A single cysteine lies among the hydrophobic side chains and lysines of a mostly helical patch on the regulatory protein ArsR from Candidatus Moranbacteria. That patch was the target of a 126-residue nanobody. Structures and outcomes alike were computed, so the effect of each change was inferred from a prediction and never measured.

The target sequence, possibly one domain of the protein, was: MIDLCNFLKIISDKNRLKIICLLGNESLCVCKIFKSLNLSQKLTSHHLGQLKKAGILERKKRGSFAYYNLNKKILKEKSKLLNQLTR

The starting nanobody was: QVQLQESGGGLVQAGGSLRLSCAASGNTSDLYAMGWYRQAPGKERELVASIFAFFFPRYADSVKGRFTISRDNAKNTVYLQMNSLKPEDTAVYYCAAGRSPRILELLLRGEAFKYWGQGTQVTVSS

Modelled complex:
Amino acid sequence: MIDLCNFLKIISDKNRLKIICLLGNESLCVCKIFKSLNLSQKLTSHHLGQLKKAGILERKKRGSFAYYNLNKKILKEKSKLLNQLTR
Amino acid sequence: QVQLQESGGGLVQAGGSLRLSCAASGNTSDLYAMGWYRQAPGKERELVASIFAFFFPRYADSVKGRFTISRDNAKNTVYLQMNSLKPEDTAVYYCAAGRSPRILELLLRGEAFKYWGQGTQVTVSS
Repeated sequence: MIDLCNFLKIISDKNRLKIICLLGNESLCVCKIFKSLNLSQKLTSHHLGQLKKAGILERKKRGSFAYYNLNKKILKEKSKLLNQLTR
Repeated sequence: QVQLQESGGGLVQAGGSLRLSCAASGNTSDLYAMGWYRQAPGKERELVASIFAFFFPRYADSVKGRFTISRDNAKNTVYLQMNSLKPEDTAVYYCAAGRSPRILELLLRGEAFKYWGQGTQVTVSS
């Protein structure tokens, strides 16, 4: 379980935000992600790992490639909590 | 460097629905926050709804449950679905956008928007 404070730290990184916005409603492989964001593969994999560990991403292996998509349930849950706490 | 064009306003009977759209053009990378404000005659401009990184919607209490904000990042377009409209919803509706990557600046300060559209009139008759 990720607490709200840790969630905010995770999404405050500009590169992790770019990954979230790039994914949107899609499922993308690592290569598409780092190429689209003009980031190194190593840096991209690091951020994907942190987002997955936080529950923000889901990962599925399709053949030899890993694909990532947003966990919209977790994002919706955190959005509701943030709105309640910042009223 | 960013232009916002609203559409979808008009005249509607109370209880009806309208869908506003706002297309962003120009240098649209890194527009993390988008939203809708409205201003009725003689009143201050007020936030109606905002969305950060297309997943974190926020609504004014007066529209909660009736209005839905959504965003299509691929088209750089934000939408406001307005249901169960009331005469009190009559106003000029403005699209707004900002580049701040910090969600708390939007939530705590209430102002992260640097780019504004021209506005679209929504009129709700009884």

Numbering runs sequentially along each chain and follows no antibody scheme. Changed residues always belong to the binder, and the residues they touch belong to the target. Each mutant was built on, and compared with, the best design so far, called the incumbent.

The first mutant changed Tyr32 to Phe in CDR1, where the tyrosine rested against the target's Leu17. The model indicated a stronger interface, and this mutant became the incumbent. Phe32 kept Leu17 and also lay against Lys14 and Lys18. Lysine has a long hydrocarbon stem beneath its charge, and removing the hydroxyl probably let the ring settle against those stems.

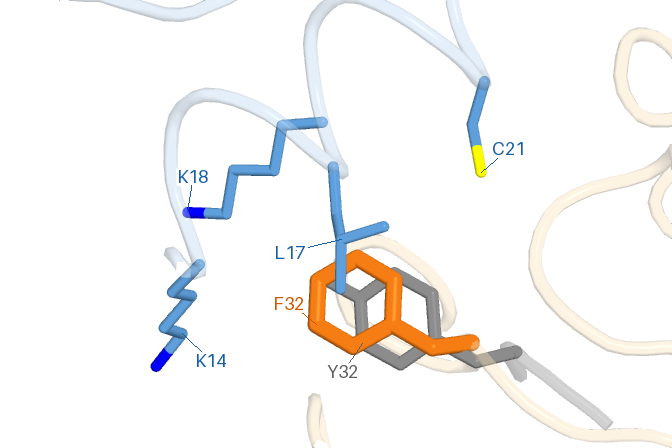
Tyr32 to Phe is shown with the old side chain gray, the new one orange and the target's Lys14, Leu17, Lys18 and Cys21 blue. In every panel, a dashed line is a polar contact in that particular model; the text follows the consensus of the predictions, so the two can differ.

Next came Phe54 to Pro in CDR2, replacing a ring that lay over Gly24 and Asn25. The binder with this change was a comparable predicted hit, and the incumbent stayed. Proline touched Ile20 instead, so one contact apparently made up for the other.

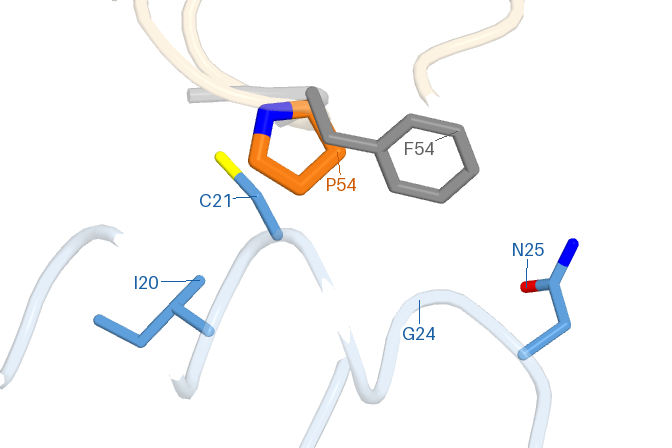
Phe54 to Pro is shown near the target's Ile20, Cys21, Gly24 and Asn25.

The third mutant combined Phe54 to Met, Arg58 to Leu and Pro101 to Gly. Phe54 covered Gly24 and Asn25, Arg58 in CDR2 hydrogen-bonded to Thr86 and its backbone, and Pro101 in CDR3 grazed Ile11, Ser12, Lys14 and Leu17. With these in place, the target was predicted to be engaged less well. Met54 found no stable partner, Gly101 made only glancing contact, and Leu58 leaned on Asn83. A leucine side chain cannot form arginine's hydrogen bonds, a plausible cost, though no change was isolated.

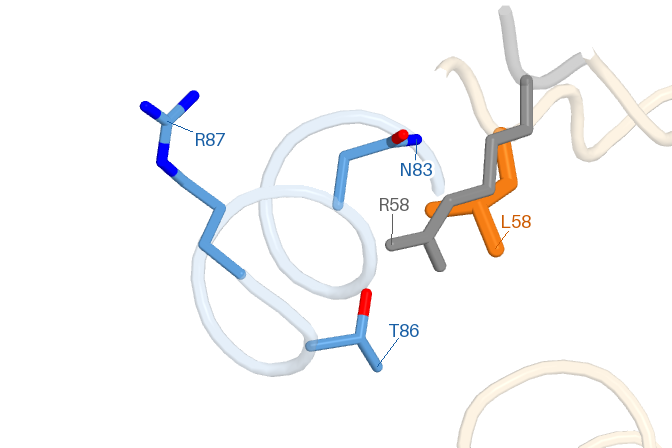
Arg58 to Leu is shown near the target's Asn83, Thr86 and Arg87.

Leu104 to Ile altered a CDR3 residue that only brushed Leu8 and Thr86. This change weakened the modelled interaction. Ile104 still brushed Leu8, and the binder's Ile103 gained contact with Ile11. The contacts offered little explanation, although branching closer to the backbone may have disturbed the loop.

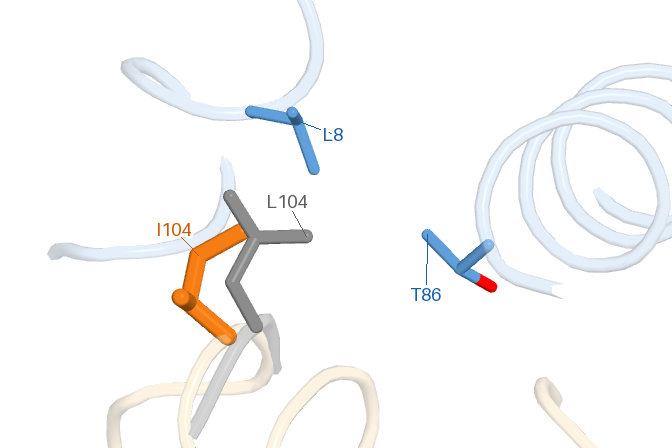
Leu104 to Ile is shown near the target's Leu8 and Thr86.

Asp30 to Gln, Phe55 to Trp and Leu108 to Tyr came together. Asp30 in CDR1 formed salt bridges with Lys14 and Lys18, Phe55 in CDR2 sat against Ile20, Lys72 and Leu75, and Leu108 in CDR3 touched Thr86. Predicted binding worsened sharply, and the binder could not be placed reliably. Removing a complementary charge while enlarging two contacting side chains left several possible causes.

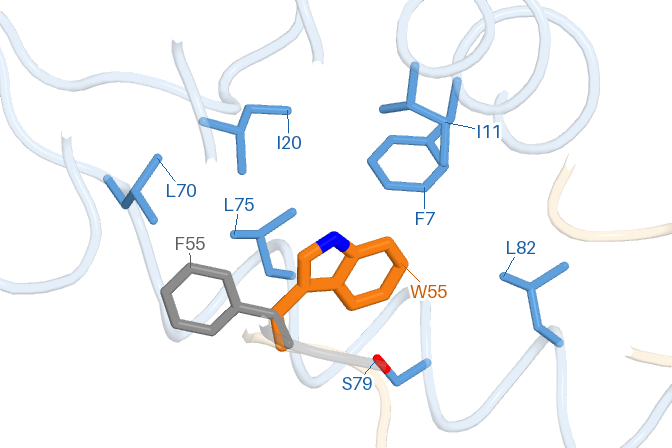
Phe55 to Trp is shown among target residues including Phe7, Ile11, Ile20 and Leu75.

Leu108 to Phe then changed that neighbor of Thr86 alone. According to the model, the interface weakened. Phe108 still met Thr86, but the binder's Arg58 no longer packed against it, while Phe55 gained Phe7 and Ile11. The larger ring may have crowded the arginine.

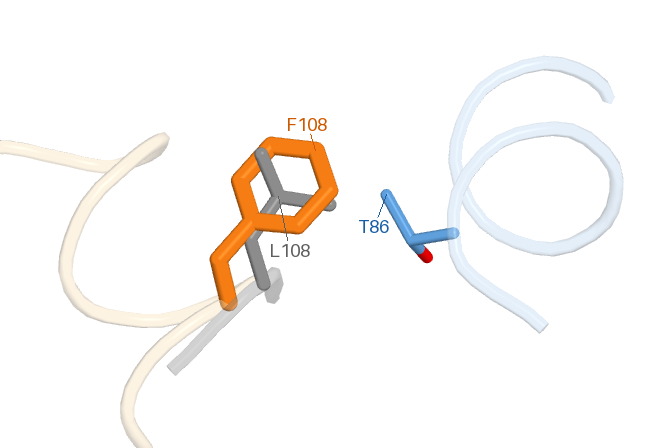
Leu108 to Phe is shown beside the target's Thr86.

The seventh mutant carried Phe54 to Pro, Pro57 to Met, Pro101 to Ala and Phe113 to Tyr. Phe54 lay on Gly24 and Asn25, the backbone of Pro57 in CDR2 hydrogen-bonded to Asn83, Pro101 skimmed Ile11, Ser12, Lys14 and Leu17, and Phe113 in CDR3 had no lasting contact. This binder was a stronger predicted hit and became the incumbent, carrying all four changes forward.

Pro54 now met Ile20 and Cys21, while Met57, Ala101 and Tyr113 behaved much like their predecessors. Elsewhere the binder's Phe55 gained Phe7, and its Asp30 lost the bridge to Lys18. Since Pro54 alone had been neutral, the gain probably involved the other changes, perhaps because removing prolines let the loops adjust.

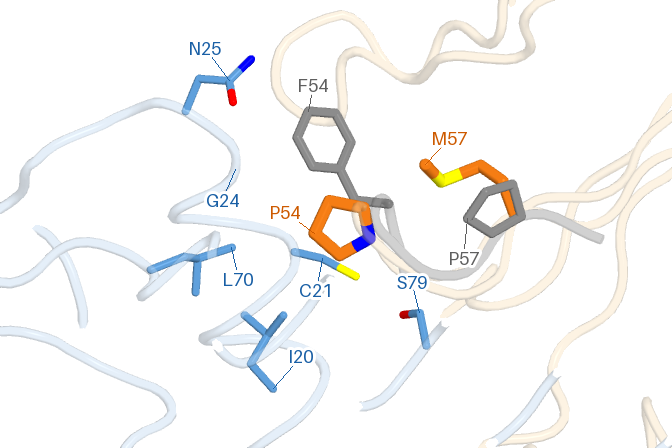
Phe54 to Pro and Pro57 to Met are shown with target residues including Ile20, Cys21, Gly24 and Ser79.

Asp30 to Tyr, Phe55 to Thr and Leu107 to Thr followed. Asp30 paired with Lys14, Phe55 nestled against Phe7, Ile20 and Leu75, and Leu107 in CDR3 touched Leu82 and Thr86. With these changes, computed engagement was far worse, and no trustworthy arrangement emerged. Losing a salt bridge and much hydrophobic surface at once could account for that, but the blame could not be divided.

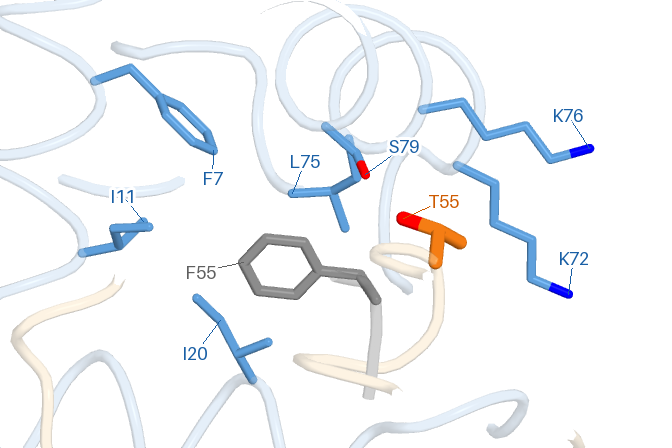
Phe55 to Thr is shown among target residues including Phe7, Ile11, Ile20 and Leu75.

Arg102 to Asp reversed the charge of a CDR3 residue that just reached Ser12. The change greatly weakened the predicted interaction. Asp102 made no consistent contact, but losing so faint a touch hardly explained the result. An effect on loop shape or longer-range electrostatics was possible.

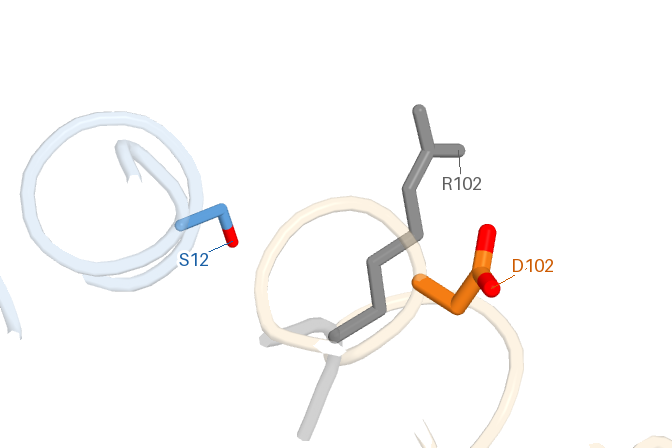
Arg102 to Asp is shown near the target's Ser12.

Phe32 to Trp enlarged the ring lying on Lys14, Leu17, Lys18 and Cys21. Modelled binding worsened. Trp32 kept the other partners but lost Lys14, and a salt bridge gained between the binder's framework Asp61 and the target's Arg87 did not compensate. The indole was probably too large to sit as phenylalanine had.

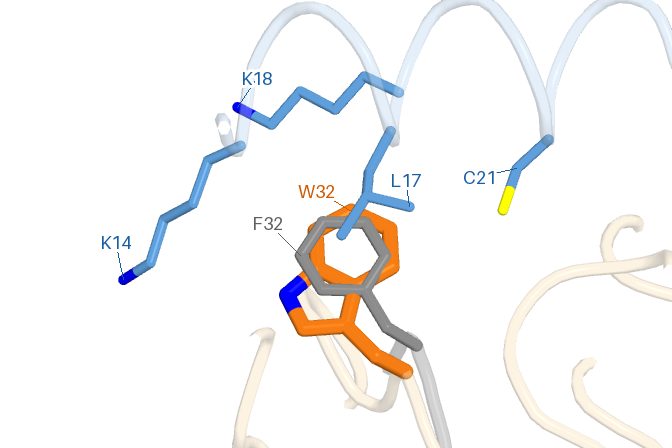
Phe32 to Trp is shown against the target's Lys14, Leu17, Lys18 and Cys21.

The next mutant restored three starting residues through Phe32 to Tyr, Pro54 to Phe and Met57 to Pro. Phe32 spanned Lys14, Leu17, Lys18 and Cys21, Pro54 met Ile20 and Cys21, and the Met57 backbone bonded to Asn83. The model reported a much weaker interface. Phe54 added Gly24 and Leu70, and Pro57 kept the backbone bond, but Tyr32 lost both lysines. The binder's Asp30 also lost its bridge to Lys14, and its Arg58 a hydrogen bond to Asn83. Those polar losses may have outweighed the extra packing.

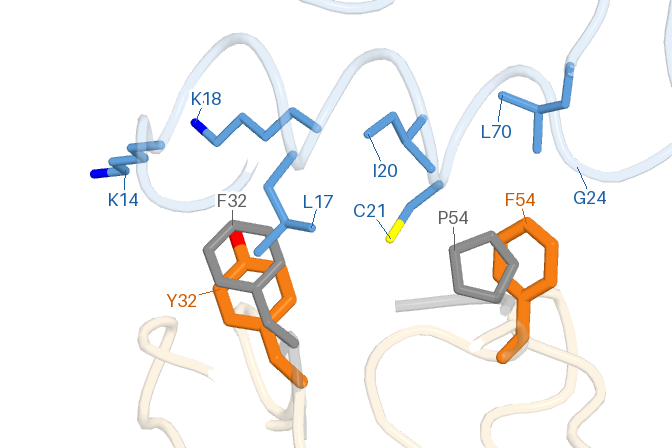
Pro54 to Phe and Phe32 to Tyr are shown with target residues including Lys14, Leu17, Lys18, Ile20 and Cys21.

Phe32 to Tyr and Met57 to Pro were then joined by Ser100 to Gly and Ala101 to Pro. Phe32 and Met57 had the contacts just described, while in CDR3 Ser100 had no regular partner and Ala101 lightly touched Ile11, Ser12, Lys14 and Leu17. This binder was a far weaker predicted hit, with no dependable position on the target. Suspicion fell on the changes shared with the previous mutant, though glycine and proline could also have reshaped CDR3.

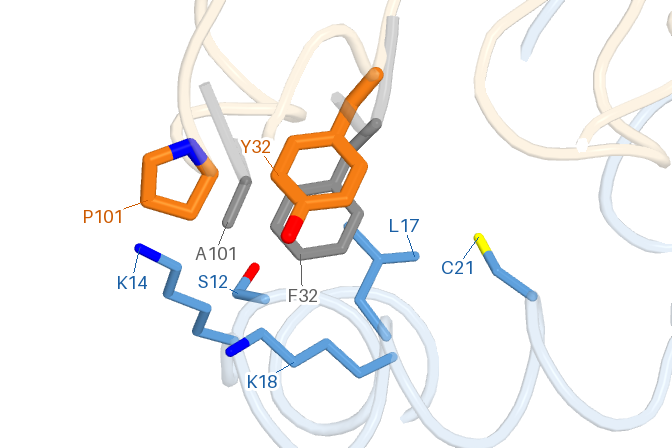
Phe32 to Tyr and Ala101 to Pro are shown near the target's Ser12, Lys14, Leu17, Lys18 and Cys21.

Another mutant combined Asp30 to Lys, Pro54 to Val, Met57 to Leu and Ile103 to Ser. The old residues supplied, respectively, the salt bridge to Lys14, packing on Ile20 and Cys21, the backbone bond to Asn83, and CDR3 packing on Ile11 and Leu82. With the new ones in place, the target was expected to be engaged less well. Lys30 put a positive charge beside Lys14, Val54 made only light contact and Ser103 lost its partners, while Leu57 kept the backbone bond. Repulsion and lost hydrophobic contact were both plausible causes.

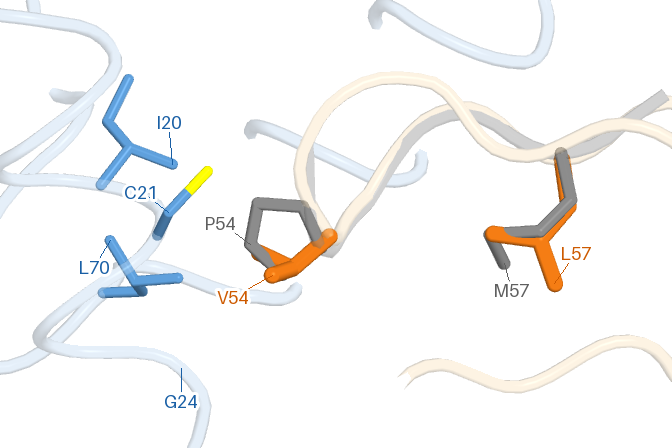
Pro54 to Val and Met57 to Leu are shown with the target's Ile20, Cys21, Gly24 and Leu70.

Ser29 to Trp, Phe32 to Lys, Pro54 to Asn and Ala101 to Ser came next. Ser29 in CDR1 grazed Lys18, Phe32 covered Leu17, Cys21 and the two lysines, Pro54 touched Ile20 and Cys21, and Ala101 brushed the stretch around Ser12. The set severely weakened the computed interaction, leaving no credible complex to inspect. A lysine facing lysines and an asparagine facing Ile20 both looked like poor matches, though neither was tested alone.

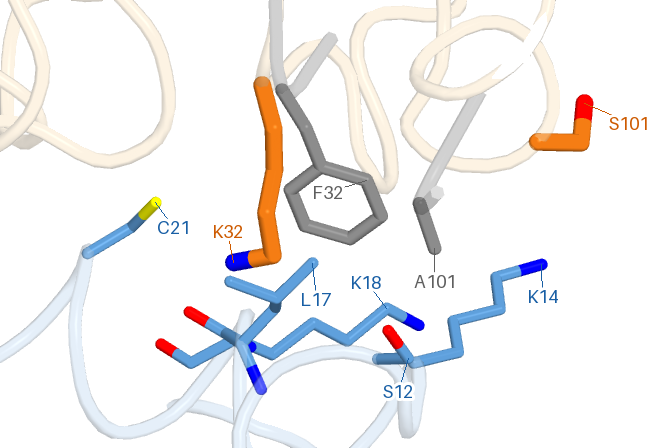
Phe32 to Lys and Ala101 to Ser, overlaid on the earlier design's pose, are shown near the target's Ser12, Lys14, Leu17, Lys18 and Cys21.

Phe55 to Trp was then made by itself. The phenylalanine lay against Phe7, Ile20 and Leu75, with its backbone hydrogen-bonded to Ser79. Predicted binding worsened. Trp55 touched Phe7, Ile11, Leu75 and Ser79, but lost Ile20 and the hydrogen bond. Fitting in the larger ring probably displaced the backbone.

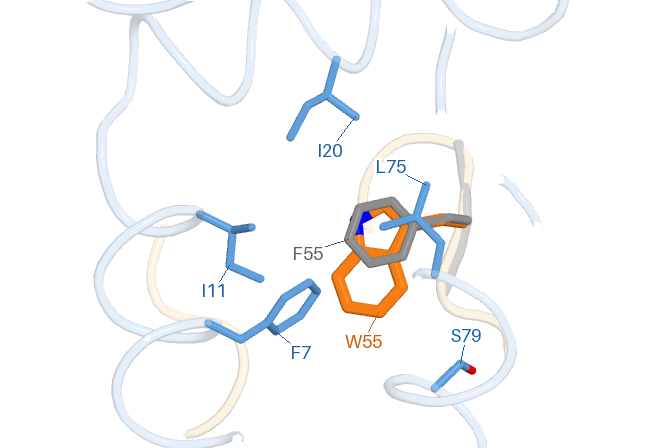
Phe55 to Trp is shown among the target's Phe7, Ile11, Ile20, Leu75 and Ser79.

Phe32 to Tyr, also made alone, returned the hydroxyl to the ring on Lys14, Leu17, Lys18 and Cys21. The model indicated a far weaker interface. Tyr32 kept only Leu17 and Cys21, and the binder's Asp30 again lost its bridge to Lys14. The hydroxyl seemed to keep the ring off the lysine stems, and this change could have accounted for much of the decline in both combinations that contained it.

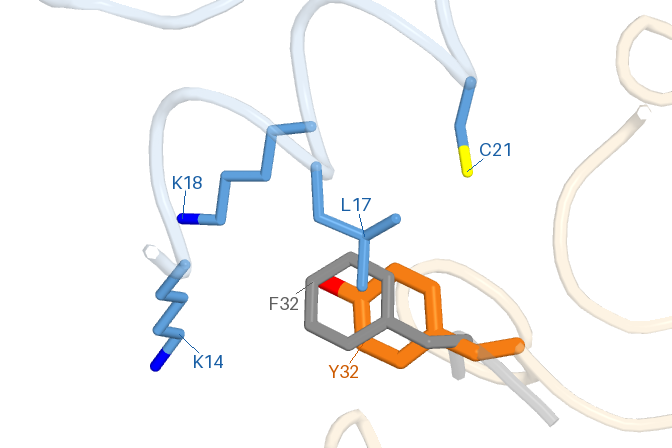
Phe32 to Tyr is shown against the target's Lys14, Leu17, Lys18 and Cys21.

Phe32 to Met, Phe55 to Ser and Arg58 to Thr were made together. They replaced the ring over Leu17 and the lysines, the ring against Phe7, Ile20 and Leu75, and an arginine hydrogen-bonded to Asn83 and Thr86. This binder was a much weaker predicted hit, and its placement was uncertain. Contacts were probably stripped from across the site, so no single change could be singled out.

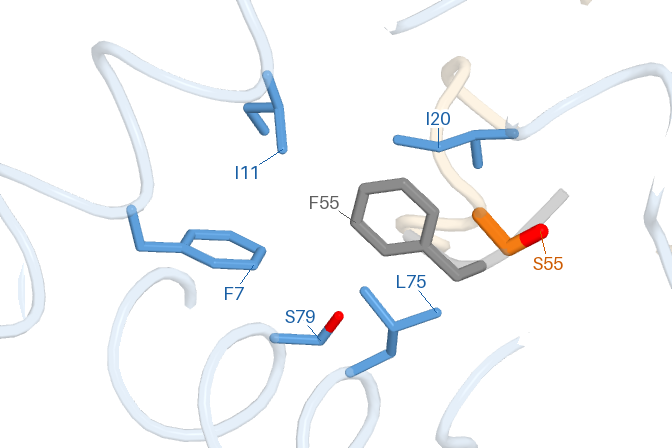
Phe55 to Ser, overlaid on the earlier design's pose, is shown among the target's Phe7, Ile11, Ile20, Leu75 and Ser79.

Ala33 to Leu, Pro54 to Ile and Leu106 to Ala followed. Pro54 touched Ile20 and Cys21, whereas Ala33 in CDR1 and Leu106 in CDR3 had no persistent partners. With these in place, the target was predicted to be engaged better, and all three passed into a new incumbent. Ile54 kept proline's partners, Leu33 and Ala106 still made no regular contact, and a few contacts elsewhere disappeared, including that of the binder's Phe32 with Cys21. The contacts did not explain the gain, which may have come from snugger packing or better-supported loops.

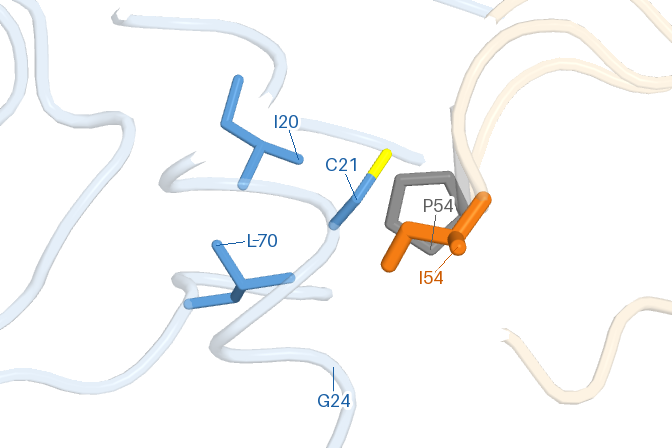
Pro54 to Ile is shown near the target's Ile20, Cys21, Gly24 and Leu70.

Ile54 to Pro was then combined with Phe56 to Gly and Gly110 to Glu. Ile54 rested on Ile20 and Cys21, Phe56 in CDR2 lay along Ser79, Leu82 and Asn83, and Gly110 in CDR3 had no settled contact. These changes greatly weakened the predicted interaction. Pro54 kept only Ile20, Gly56 scarcely reached the ring's former partners, Glu110 found none, and the binder's Arg58 lost a hydrogen bond to Thr86. Since earlier incumbents had tolerated Pro54, the missing ring was the likeliest cause, though it was not isolated.

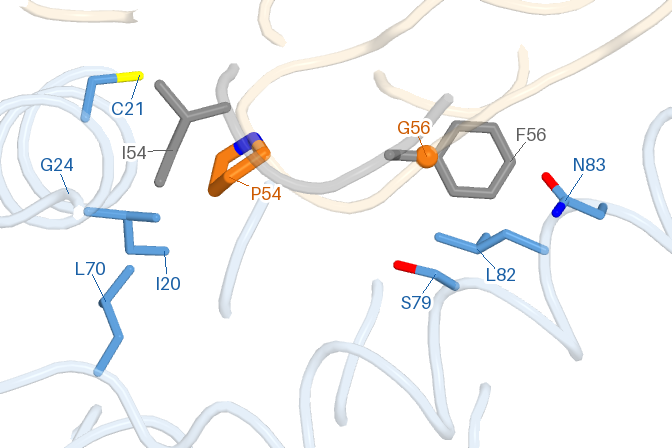
Ile54 to Pro and Phe56 to Gly are shown with target residues including Ile20, Cys21, Ser79, Leu82 and Asn83.

The best design overall was therefore the eighteenth mutant, predicted to bind far better than the start and with a confidently modelled interface. It carried Tyr32 to Phe, Ala33 to Leu, Phe54 to Ile, Pro57 to Met, Pro101 to Ala, Leu106 to Ala and Phe113 to Tyr.

Its sequence was: QVQLQESGGGLVQAGGSLRLSCAASGNTSDLFLMGWYRQAPGKERELVASIFAIFFMRYADSVKGRFTISRDNAKNTVYLQMNSLKPEDTAVYYCAAGRSARILEALLRGEAYKYWGQGTQVTVSS

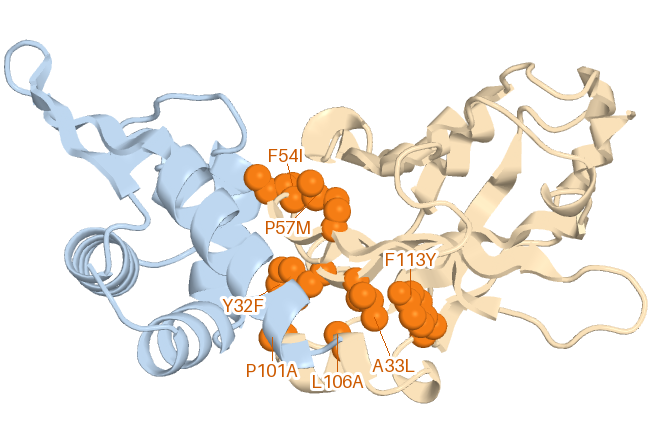
The whole final complex is shown with the target pale blue, the binder pale orange and the side chains that differ from the start as orange spheres.

Against this target, the predictions favored a hydrophobic center with polar contacts at its edges. The clearest preference was for phenylalanine at binder position 32, lying on Lys14, Leu17 and Lys18, with Asp30 nearby to pair with Lys14. In CDR2 they favored Phe55 against Phe7, Ile11, Ile20 and Leu75, and Phe56 along Ser79, Leu82 and Asn83. Position 54 accepted several nonpolar shapes, ending with isoleucine on Ile20 and Cys21, while position 57 bonded to Asn83 through its backbone and Arg58 hydrogen-bonded to Thr86. In CDR3, aliphatic side chains at 103, 104 and 107 covered Leu8, Ile11 and Leu82.

Single changes argued against tyrosine or tryptophan at 32, tryptophan at 55, aspartate at 102, isoleucine at 104 and phenylalanine at 108. Combined changes argued, less firmly, against positive charge facing Lys14 and against replacing the hydrophobic contacts with small or polar residues.